The target was an Asp23/Gls24 family envelope stress response protein from Herpetosiphonaceae, possibly a single domain of it: MPQQQSIVRSVRSNRHTTTIDIGVIGQIVQSVSGSIEGIYETQLESAELVAEGRAENEPKSNEEPQTRFDERASIVLHLKLIPFINEALPPIVNALRKRVIESIQQYTELNVHAVHIHIAGLWYR

The starting binder was a nanobody: QVQLQESGGGLVQAGGSLRLSCAVSGIPVSRLVTYWYRQAPGKQRELVAIIMDNGNTIYADSAKGRFTISRDNTKNTVYLQMDNLKPEDTAVYYCNALRGSDRYWGQGTQVTVSS

Predicted structure:
Amino acid sequence: MPQQQSIVRSVRSNRHTTTIDIGVIGQIVQSVSGSIEGIYETQLESAELVAEGRAENEPKSNEEPQTRFDERASIVLHLKLIPFINEALPPIVNALRKRVIESIQQYTELNVHAVHIHIAGLWYR
Amino acid sequence: QVQLQESGGGLVQAGGSLRLSCAVSGIPVSRLVTYWYRQAPGKQRELVAIIMDNGNTIYADSAKGRFTISRDNTKNTVYLQMDNLKPEDTAVYYCNALRGSDRYWGQGTQVTVSS
């Protein structure tokens, strides 16, 4: 998808500071979306940190997390969803939200604060 | 008793290829989510690729099109095939595996790409 800008974001886990680019988040979303019956297309429109974004504002990342394990970066996702026509939308939306949250938290150690899903159209089969 | 042992690093000319291996003992790799990370001197560690327990793969933008993560369940090993290497790929590469909430780390293998 050449028209959307990829943004590399620095994301802090509760144990380490690791850089994960937004394209990784998008691929997790795509993998989850592909496992849900009734979806034609899902696209990650944006991802915002609600915790510290070190790469954006701090040129020196010399502060490691303390030995405490409870602090994690939190992220808000905005998804564009195009389901197939004649599908029951609430179960699809709920499954997408739940599985995206679960997968991102499992694979990246980010907390997901919210997933906002915008239904952008319907696809004829 | 889960152990990860990386190998395959070394010196390679730009444009060349290298295959990293992460040999896993103590659990079948098919039950793991396995990651490759890298860290260049003075830089934060960055995610390169993921192979999920269901076999799906995910790549950082810097790796897409050049790197391939894969696994061999018979040899209980995860690979990172790196093609068209560039000097900016120079880093220590780390294997990491996740089983439920437990993470296991390798020791790292040095990759140096010369111009």
């Amino acid at each position: 998808m050449p028209q959307q800008q990829s943004i590399v974001r620095s994301v802090r886990s509760n144990r380490h500071t690791t850089t994960i680019d937004i394209g990784v988040i998008g691929q997790i979303v795509q993998s989850v979306s592909g496992s849900i019956e009734g979806i034609y297309e899902t696209q990650l429109e944006s991802a915002e940190l609600v915790a510290e974004g070190r790469a954006e504002n701090e040129p020196k990342s010399n502060e490691e997390p303390q030995t405490r394990f409870d602090e994690r970066a939190s992220i808000v996702l905005h998804l564009k969803l195009i389901p197939f026509i004649n599908e029951a939308l609430p179960p699809i939306v709920n499954a997408l939200r739940k599985r995206v949250i679960e997968s991102i938290q499992q694979y990246t150690e980010l907390n997901v604060h919210a997933v906002h899903i915008h239904i952008a159209g319907l696809w004829y089969r | 008793q889960v152990q990860l042992q990386e190998s395959g690093g070394g010196l390679v000319q730009a444009g060349g290829s290298l295959r990293l291996s992460c040999a896993v003992s103590g659990i079948p790799v098919s039950r793991l989510v396995t990651y490759w990370y890298r860290q260049a001197p003075g830089k934060q560690r960055e995610l390169v690729a993921i192979i999920m327990d269901n076999g799906n793969t995910i790549y950082a933008d810097s790796a897409k099109g050049r790197f391939t993560i894969s696994r061999d369940n018979t040899k209980n090993t995860v690979y990172l095939q790196m093609d068209n290497l560039k000097p900016e790929d120079t880093a220590v590469y780390y294997c990491n595996a996740l089983r439920g909430s437990d993470r296991y780390w390798g020791q790292g293998t040095q990759v140096t790409v010369s111009s």

The site comprised helical target residues (Val24, Gln27, Ile28, Ser31 and Gln106 to Thr108), a strand running from Thr17 to Asp21, and loop residues including His16 and Glu109. Numbering is sequential along each chain, without an antibody scheme. All structures were models, and effects on binding were predicted by evaluating them, not measured. Each variant was built on the best design so far, the baseline, and compared with it.

## Variant 1: positions 31 and 99

The binder's arginine 31 (CDR1) was mutated to aspartate and arginine 99 (CDR3) to tyrosine. Neither arginine had consistently touched the target.

The modelled interface improved, and both mutations entered the baseline. The new residues made no lasting contact either, so contacts did not explain the gain.

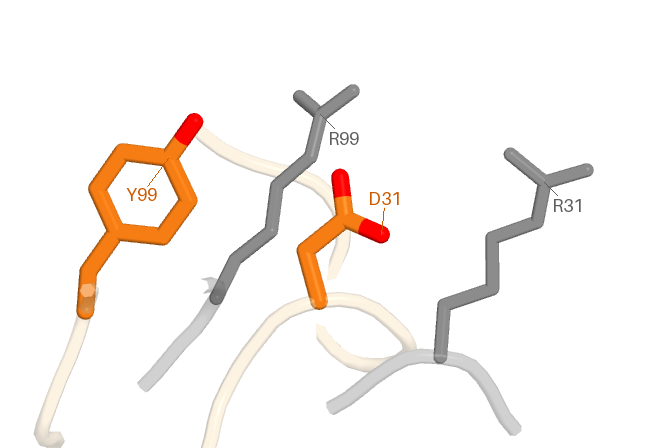
Arginine 31 to aspartate and arginine 99 to tyrosine, with old side chains gray and new ones orange; target residues, blue in close-ups, are too distant to appear. Here and below, any dashes link polar atoms that lie close in one sampled model; a bond that most other predictions lack is treated as absent in the text.

## Variant 2: positions 50 and 53

In CDR2, isoleucine 50 became tryptophan and aspartate 53 became asparagine. The original residues had only grazed the target's Val24 and Tyr107, respectively.

Predicted binding was greatly reduced. No reliable pose emerged, perhaps because the large indole did not fit beside the target's helices, although the lost charge could also have mattered.

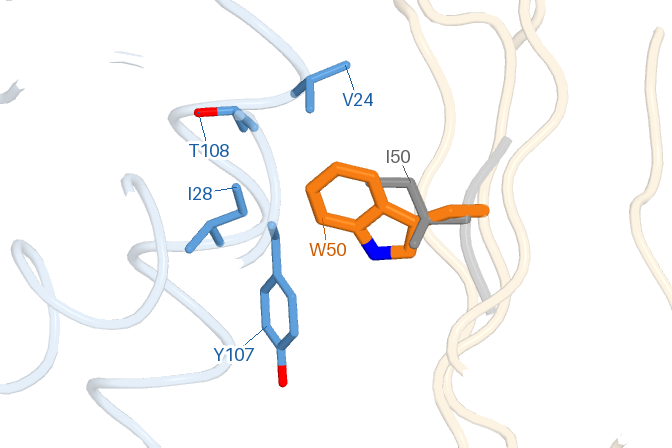
Isoleucine 50 to tryptophan, with target Val24, Ile28, Tyr107 and Thr108.

## Variant 3: positions 52 and 58

Methionine 52 was changed to phenylalanine and isoleucine 58 to valine, both in CDR2. Met52 had rested against the target's Tyr107, and Ile58 against Val24, Gln27 and Ile28.

The pair was predicted to improve binding and was carried forward. Phe52 still met Tyr107, while the shorter Val58 kept only Val24 and Gln27. Elsewhere, binder Leu98 gained packing on Tyr107, and binder Gln44 lost a hydrogen bond to Thr17. A better nonpolar fit around Tyr107 may have outweighed the losses, though neither mutation could be credited alone.

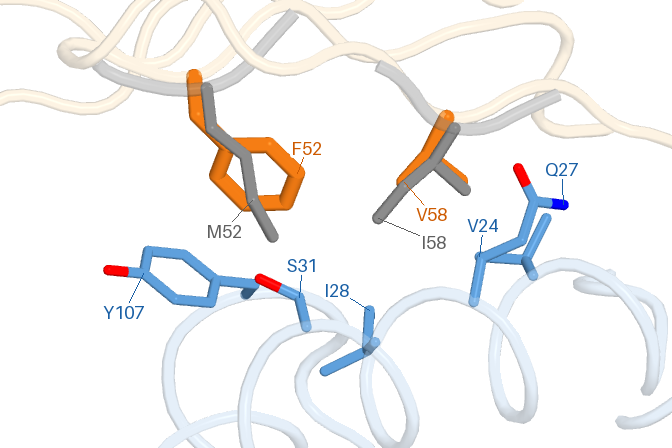
Methionine 52 to phenylalanine and isoleucine 58 to valine, with target Val24, Gln27, Ile28 and Tyr107.

## Variant 4: positions 31 and 52

Aspartate 31, which lacked a steady contact, became threonine. Phenylalanine 52, a partner of the target's Tyr107, became lysine.

The modelled interface deteriorated sharply, leaving no trustworthy pose. Lysine was the likelier cause, since burying a charge in a nonpolar contact is costly.

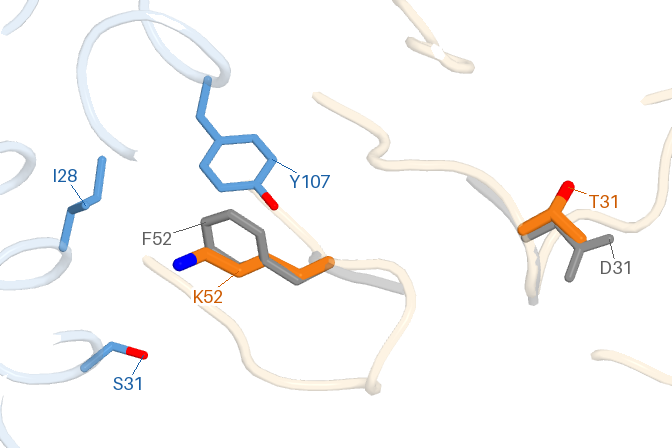
Aspartate 31 to threonine and phenylalanine 52 to lysine, overlaid on the baseline pose beside target Ile28, Ser31 and Tyr107.

## Variant 5: positions 35 and 98

Tyrosine 35 (CDR1) was mutated to phenylalanine and leucine 98 (CDR3) to isoleucine. Both had packed against the target's Tyr107, and Tyr35 had also hydrogen-bonded to its backbone.

Predicted binding was reduced, so the baseline stood. Phe35 kept the packing but, lacking a hydroxyl, lost the bond; Ile98 touched both Gln106 and Tyr107. Isoleucine branches closer to the backbone and may have fitted less comfortably, but this variant could not separate the two mutations.

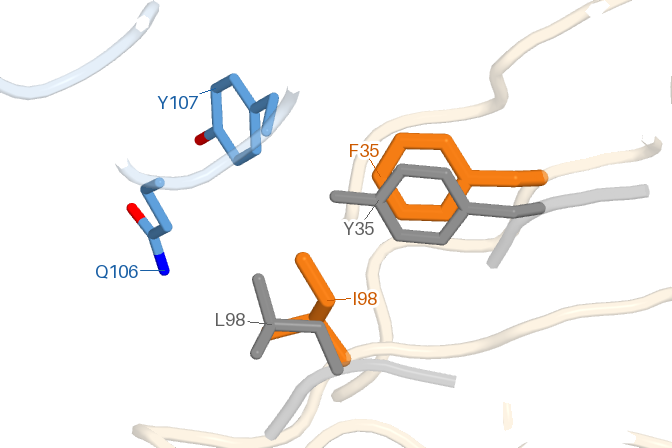
Tyrosine 35 to phenylalanine and leucine 98 to isoleucine, with target Gln106 and Tyr107.

## Variant 6: positions 35 and 58

Tyrosine 35 to arginine replaced the ring against the target's Tyr107. Valine 58 to isoleucine enlarged the side chain on Val24 and Gln27.

Together they were predicted to impair binding severely, and the binder could not be placed with confidence. Isoleucine had been accommodated in the starting design, so suspicion fell on the long, charged arginine.

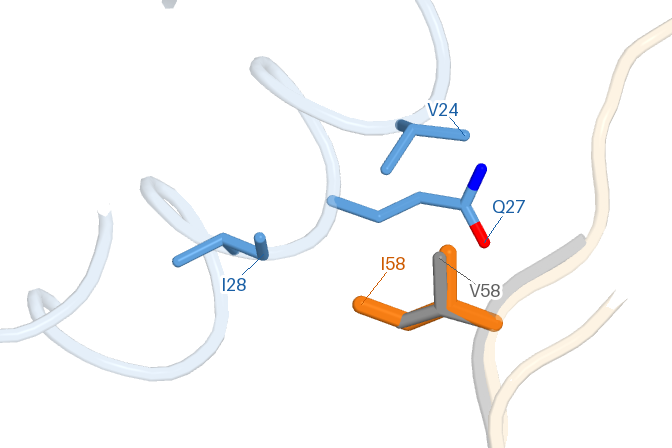
Valine 58 to isoleucine, overlaid on the baseline pose beside target Val24, Gln27 and Ile28.

## Variant 7: positions 98 and 100

In CDR3, leucine 98 became phenylalanine and glycine 100 became serine. Leu98 had lain against the target's Tyr107, while Gly100 had just brushed Gln106.

A large deterioration of the modelled interface followed, with no dependable pose. Both mutations added bulk, which may have crowded the loop against the helix end.

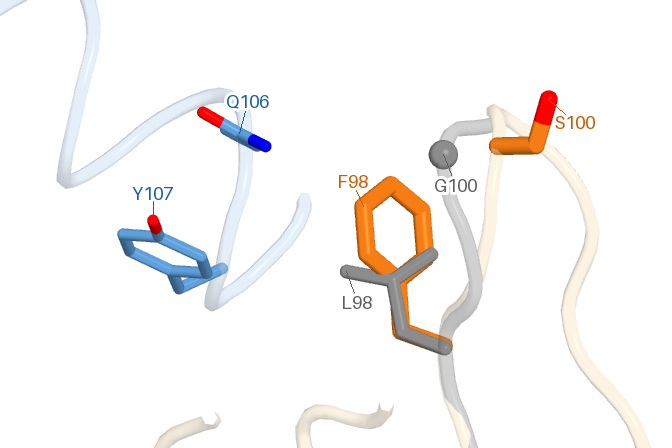
Leucine 98 to phenylalanine and glycine 100 to serine, overlaid on the baseline pose beside target Gln106 and Tyr107.

## Variant 8: positions 34 and 52

Threonine 34, a CDR1 residue without a persistent target contact, was changed to valine. Phenylalanine 52, on the target's Tyr107, was changed to lysine.

Predicted binding was again much reduced and the pose uncertain. The same result with a different accompanying mutation strengthened the case against Lys52.

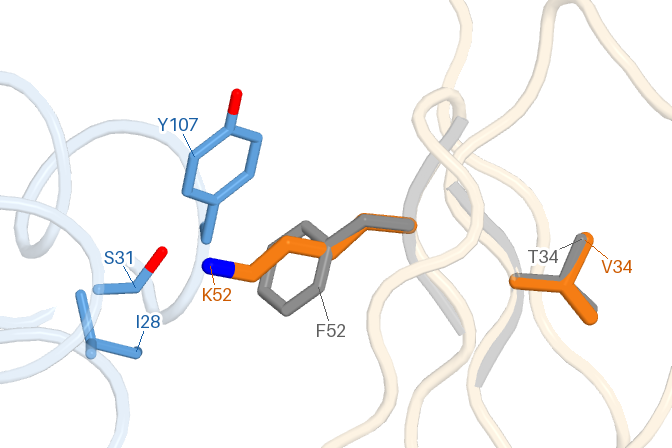
Threonine 34 to valine and phenylalanine 52 to lysine, overlaid on the baseline pose beside target Ile28, Ser31 and Tyr107.

## Variant 9: positions 35 and 52

Two rings contacting the target's Tyr107 were mutated: tyrosine 35 to leucine and phenylalanine 52 to tryptophan.

The modelled interface deteriorated badly, and no convincing pose remained. Both replacements were hydrophobic, so shape probably mattered: leucine lacked a flat face, and tryptophan may have been too large.

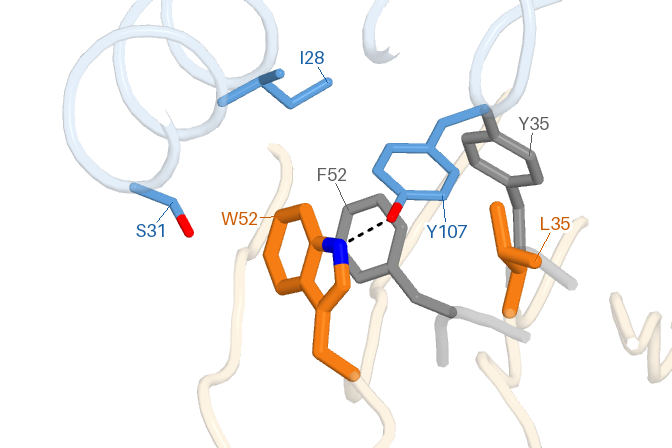
Tyrosine 35 to leucine and phenylalanine 52 to tryptophan, with target Ile28, Ser31 and Tyr107.

## Variant 10: positions 35 and 98

Tyrosine 35 became histidine and leucine 98 became asparagine, altering two side chains that had pressed on the target's Tyr107.

This combination was predicted to impair binding greatly and gave no settled pose. The more polar replacements presumably paid more to shed water and covered the target's ring less well.

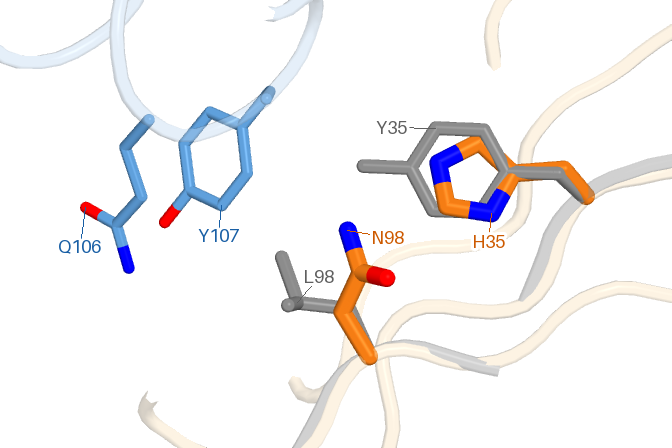
Tyrosine 35 to histidine and leucine 98 to asparagine, overlaid on the baseline pose beside target Gln106 and Tyr107.

## Variant 11: positions 35 and 98

The same two partners of Tyr107 were mutated differently: tyrosine 35 to glutamate and leucine 98 to methionine.

Predicted binding was strongly reduced. Met98 still packed on Tyr107, but Glu35 hardly reached it and made no hydrogen bond. In the framework, binder Leu47 lost the target's Val24, and binder Asp61 came against the similarly charged Asp21. Trading a ring for a carboxylate probably loosened the central contact.

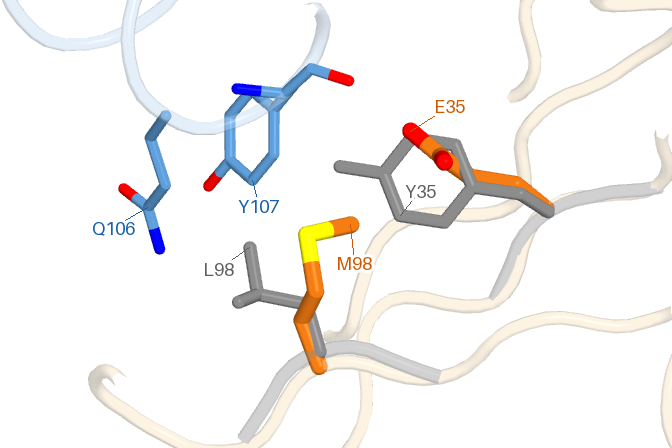
Tyrosine 35 to glutamate and leucine 98 to methionine, with the baseline overlaid on the new pose beside target Gln106 and Tyr107.

## Variant 12: positions 58 and 103

Valine 58 and arginine 103 each became serine. Val58 had covered the target's Val24 and Gln27; Arg103, in CDR3, had packed against Glu109 and formed a salt bridge with it.

The modelled interface deteriorated markedly, with no credible pose. Serine could supply neither the nonpolar surface nor the charge, and either loss might have been responsible.

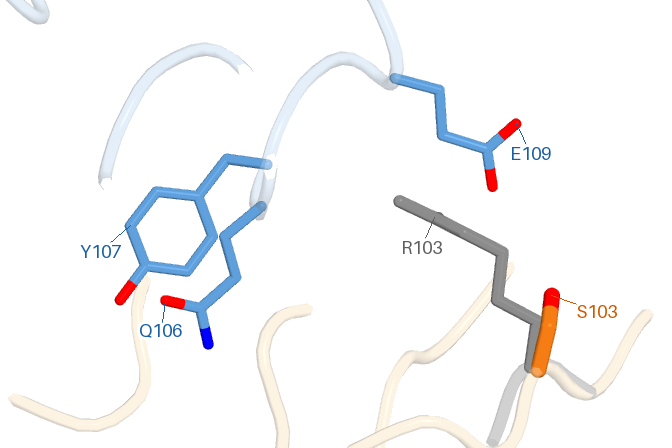
Arginine 103 to serine, overlaid on the baseline pose beside target Gln106, Tyr107 and Glu109.

## Variant 13: positions 35 and 52

Tyrosine 35 was mutated to glycine and phenylalanine 52 to tyrosine, both at the contact with the target's Tyr107.

Predicted binding was reduced by a wide margin, and the placement became unreliable. Glycine probably left a cavity, while the added hydroxyl at 52 may have lacked a partner.

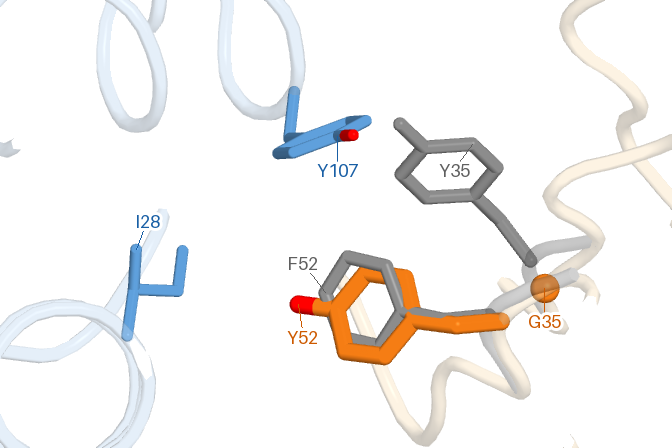
Tyrosine 35 to glycine and phenylalanine 52 to tyrosine, overlaid on the baseline pose beside target Ile28 and Tyr107.

## Variant 14: positions 35 and 52

Tyrosine 35 became phenylalanine and phenylalanine 52 became leucine. Both had packed on the target's Tyr107, with Tyr35 also bonding to its backbone.

The modelled interface improved, making this the new baseline. Both replacements kept their packing, though the hydrogen bond disappeared. Binder Leu98 gained contact with Gln106, and the Gly100 backbone formed a hydrogen bond to it. The smaller side chains may have let CDR3 settle closer. Because Phe35 also appeared in variant 5, its hydroxyl seemed dispensable given suitable neighbours, and Ile98 became the stronger suspect there.

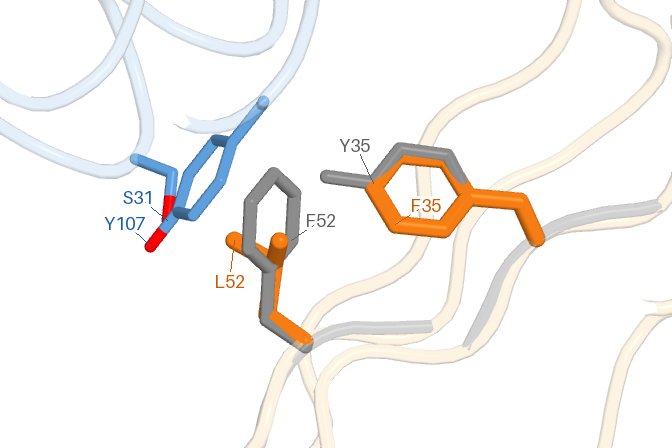
Tyrosine 35 to phenylalanine and phenylalanine 52 to leucine, with the previous baseline overlaid on the new pose beside target Ser31 and Tyr107.

## Variant 15: positions 59 and 100

Tyrosine 59 (CDR2) was changed to proline and glycine 100 to leucine. Their backbones had hydrogen-bonded to the target's Gln27 and Gln106, respectively.

The mutations were predicted to impair binding drastically, and no clear pose was found. Proline lacks an amide hydrogen and leucine lacks glycine's flexibility, so either could have disturbed a backbone bond.

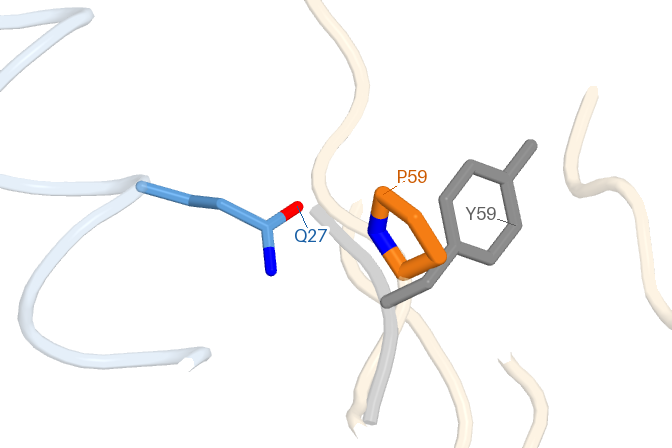
Tyrosine 59 to proline, overlaid on the baseline pose beside target Gln27.

## Variant 16: positions 52 and 56

In CDR2, leucine 52 became lysine and asparagine 56 became tyrosine. Leu52 had contacted the target's Tyr107, and Asn56 had hydrogen-bonded to Ser31.

Predicted binding was heavily reduced, and the binder adopted a different pose. Lys52 lay against the target's Tyr40 and bonded to its backbone, while Tyr56 only skimmed Gln30. The original site apparently disfavored lysine, though losing the Ser31 bond may have contributed.

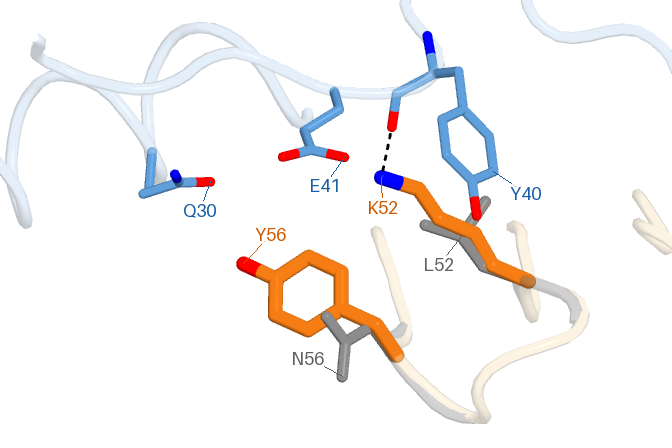
Leucine 52 to lysine and asparagine 56 to tyrosine, with the baseline overlaid on the new pose beside target Gln30, Tyr40 and Glu41.

## What the predictions favored

Variant 14 was the best design overall: QVQLQESGGGLVQAGGSLRLSCAVSGIPVSDLVTFWYRQAPGKQRELVAIILDNGNTVYADSAKGRFTISRDNTKNTVYLQMDNLKPEDTAVYYCNALYGSDRYWGQGTQVTVSS

It differed from the start at Asp31, Phe35, Leu52, Val58 and Tyr99. Its interface was modelled confidently, and predicted binding was greatly improved.

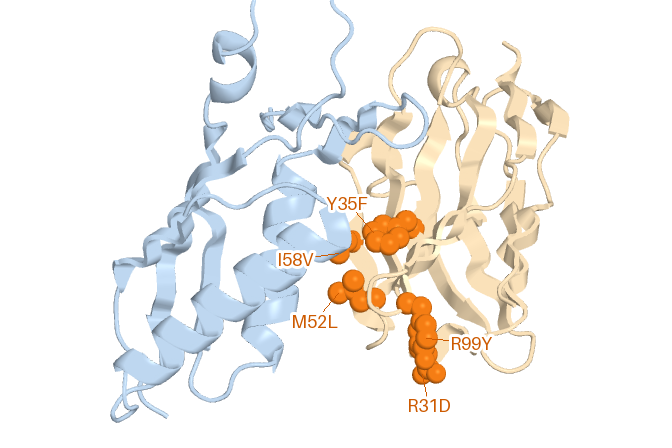
The final complex, with the target pale blue, the binder pale orange and the mutated side chains as orange spheres.

Mutations always came in pairs, so preferences at single positions remained inferences. The predictions favored a nonpolar cluster around the target's Tyr107: binder Val33, a six-membered aromatic ring at 35, a moderately sized hydrophobic residue at 52, and leucine at 98. Valine at 58 suited Val24 and Gln27.

The best model also kept framework contacts that were never tested by mutation. Binder Arg45 and Leu47 paired their backbones with the target strand at Thr17 and Thr19, Tyr37 packed on Thr18, and Leu47 covered Ile20 and Val24. Polar links from binder to target completed the interface: Asn56 to Ser31, the Tyr59 backbone to Gln27, the Gly100 backbone to Gln106, and the Arg103 salt bridge to Glu109.

The predictions argued against charge at 35 or 52, removing the ring at 35, and polar replacements at 58 or 98. They also disfavored variants with tryptophan at 50 or 52, proline at 59, any side chain tried at 100, or the loss of Arg103.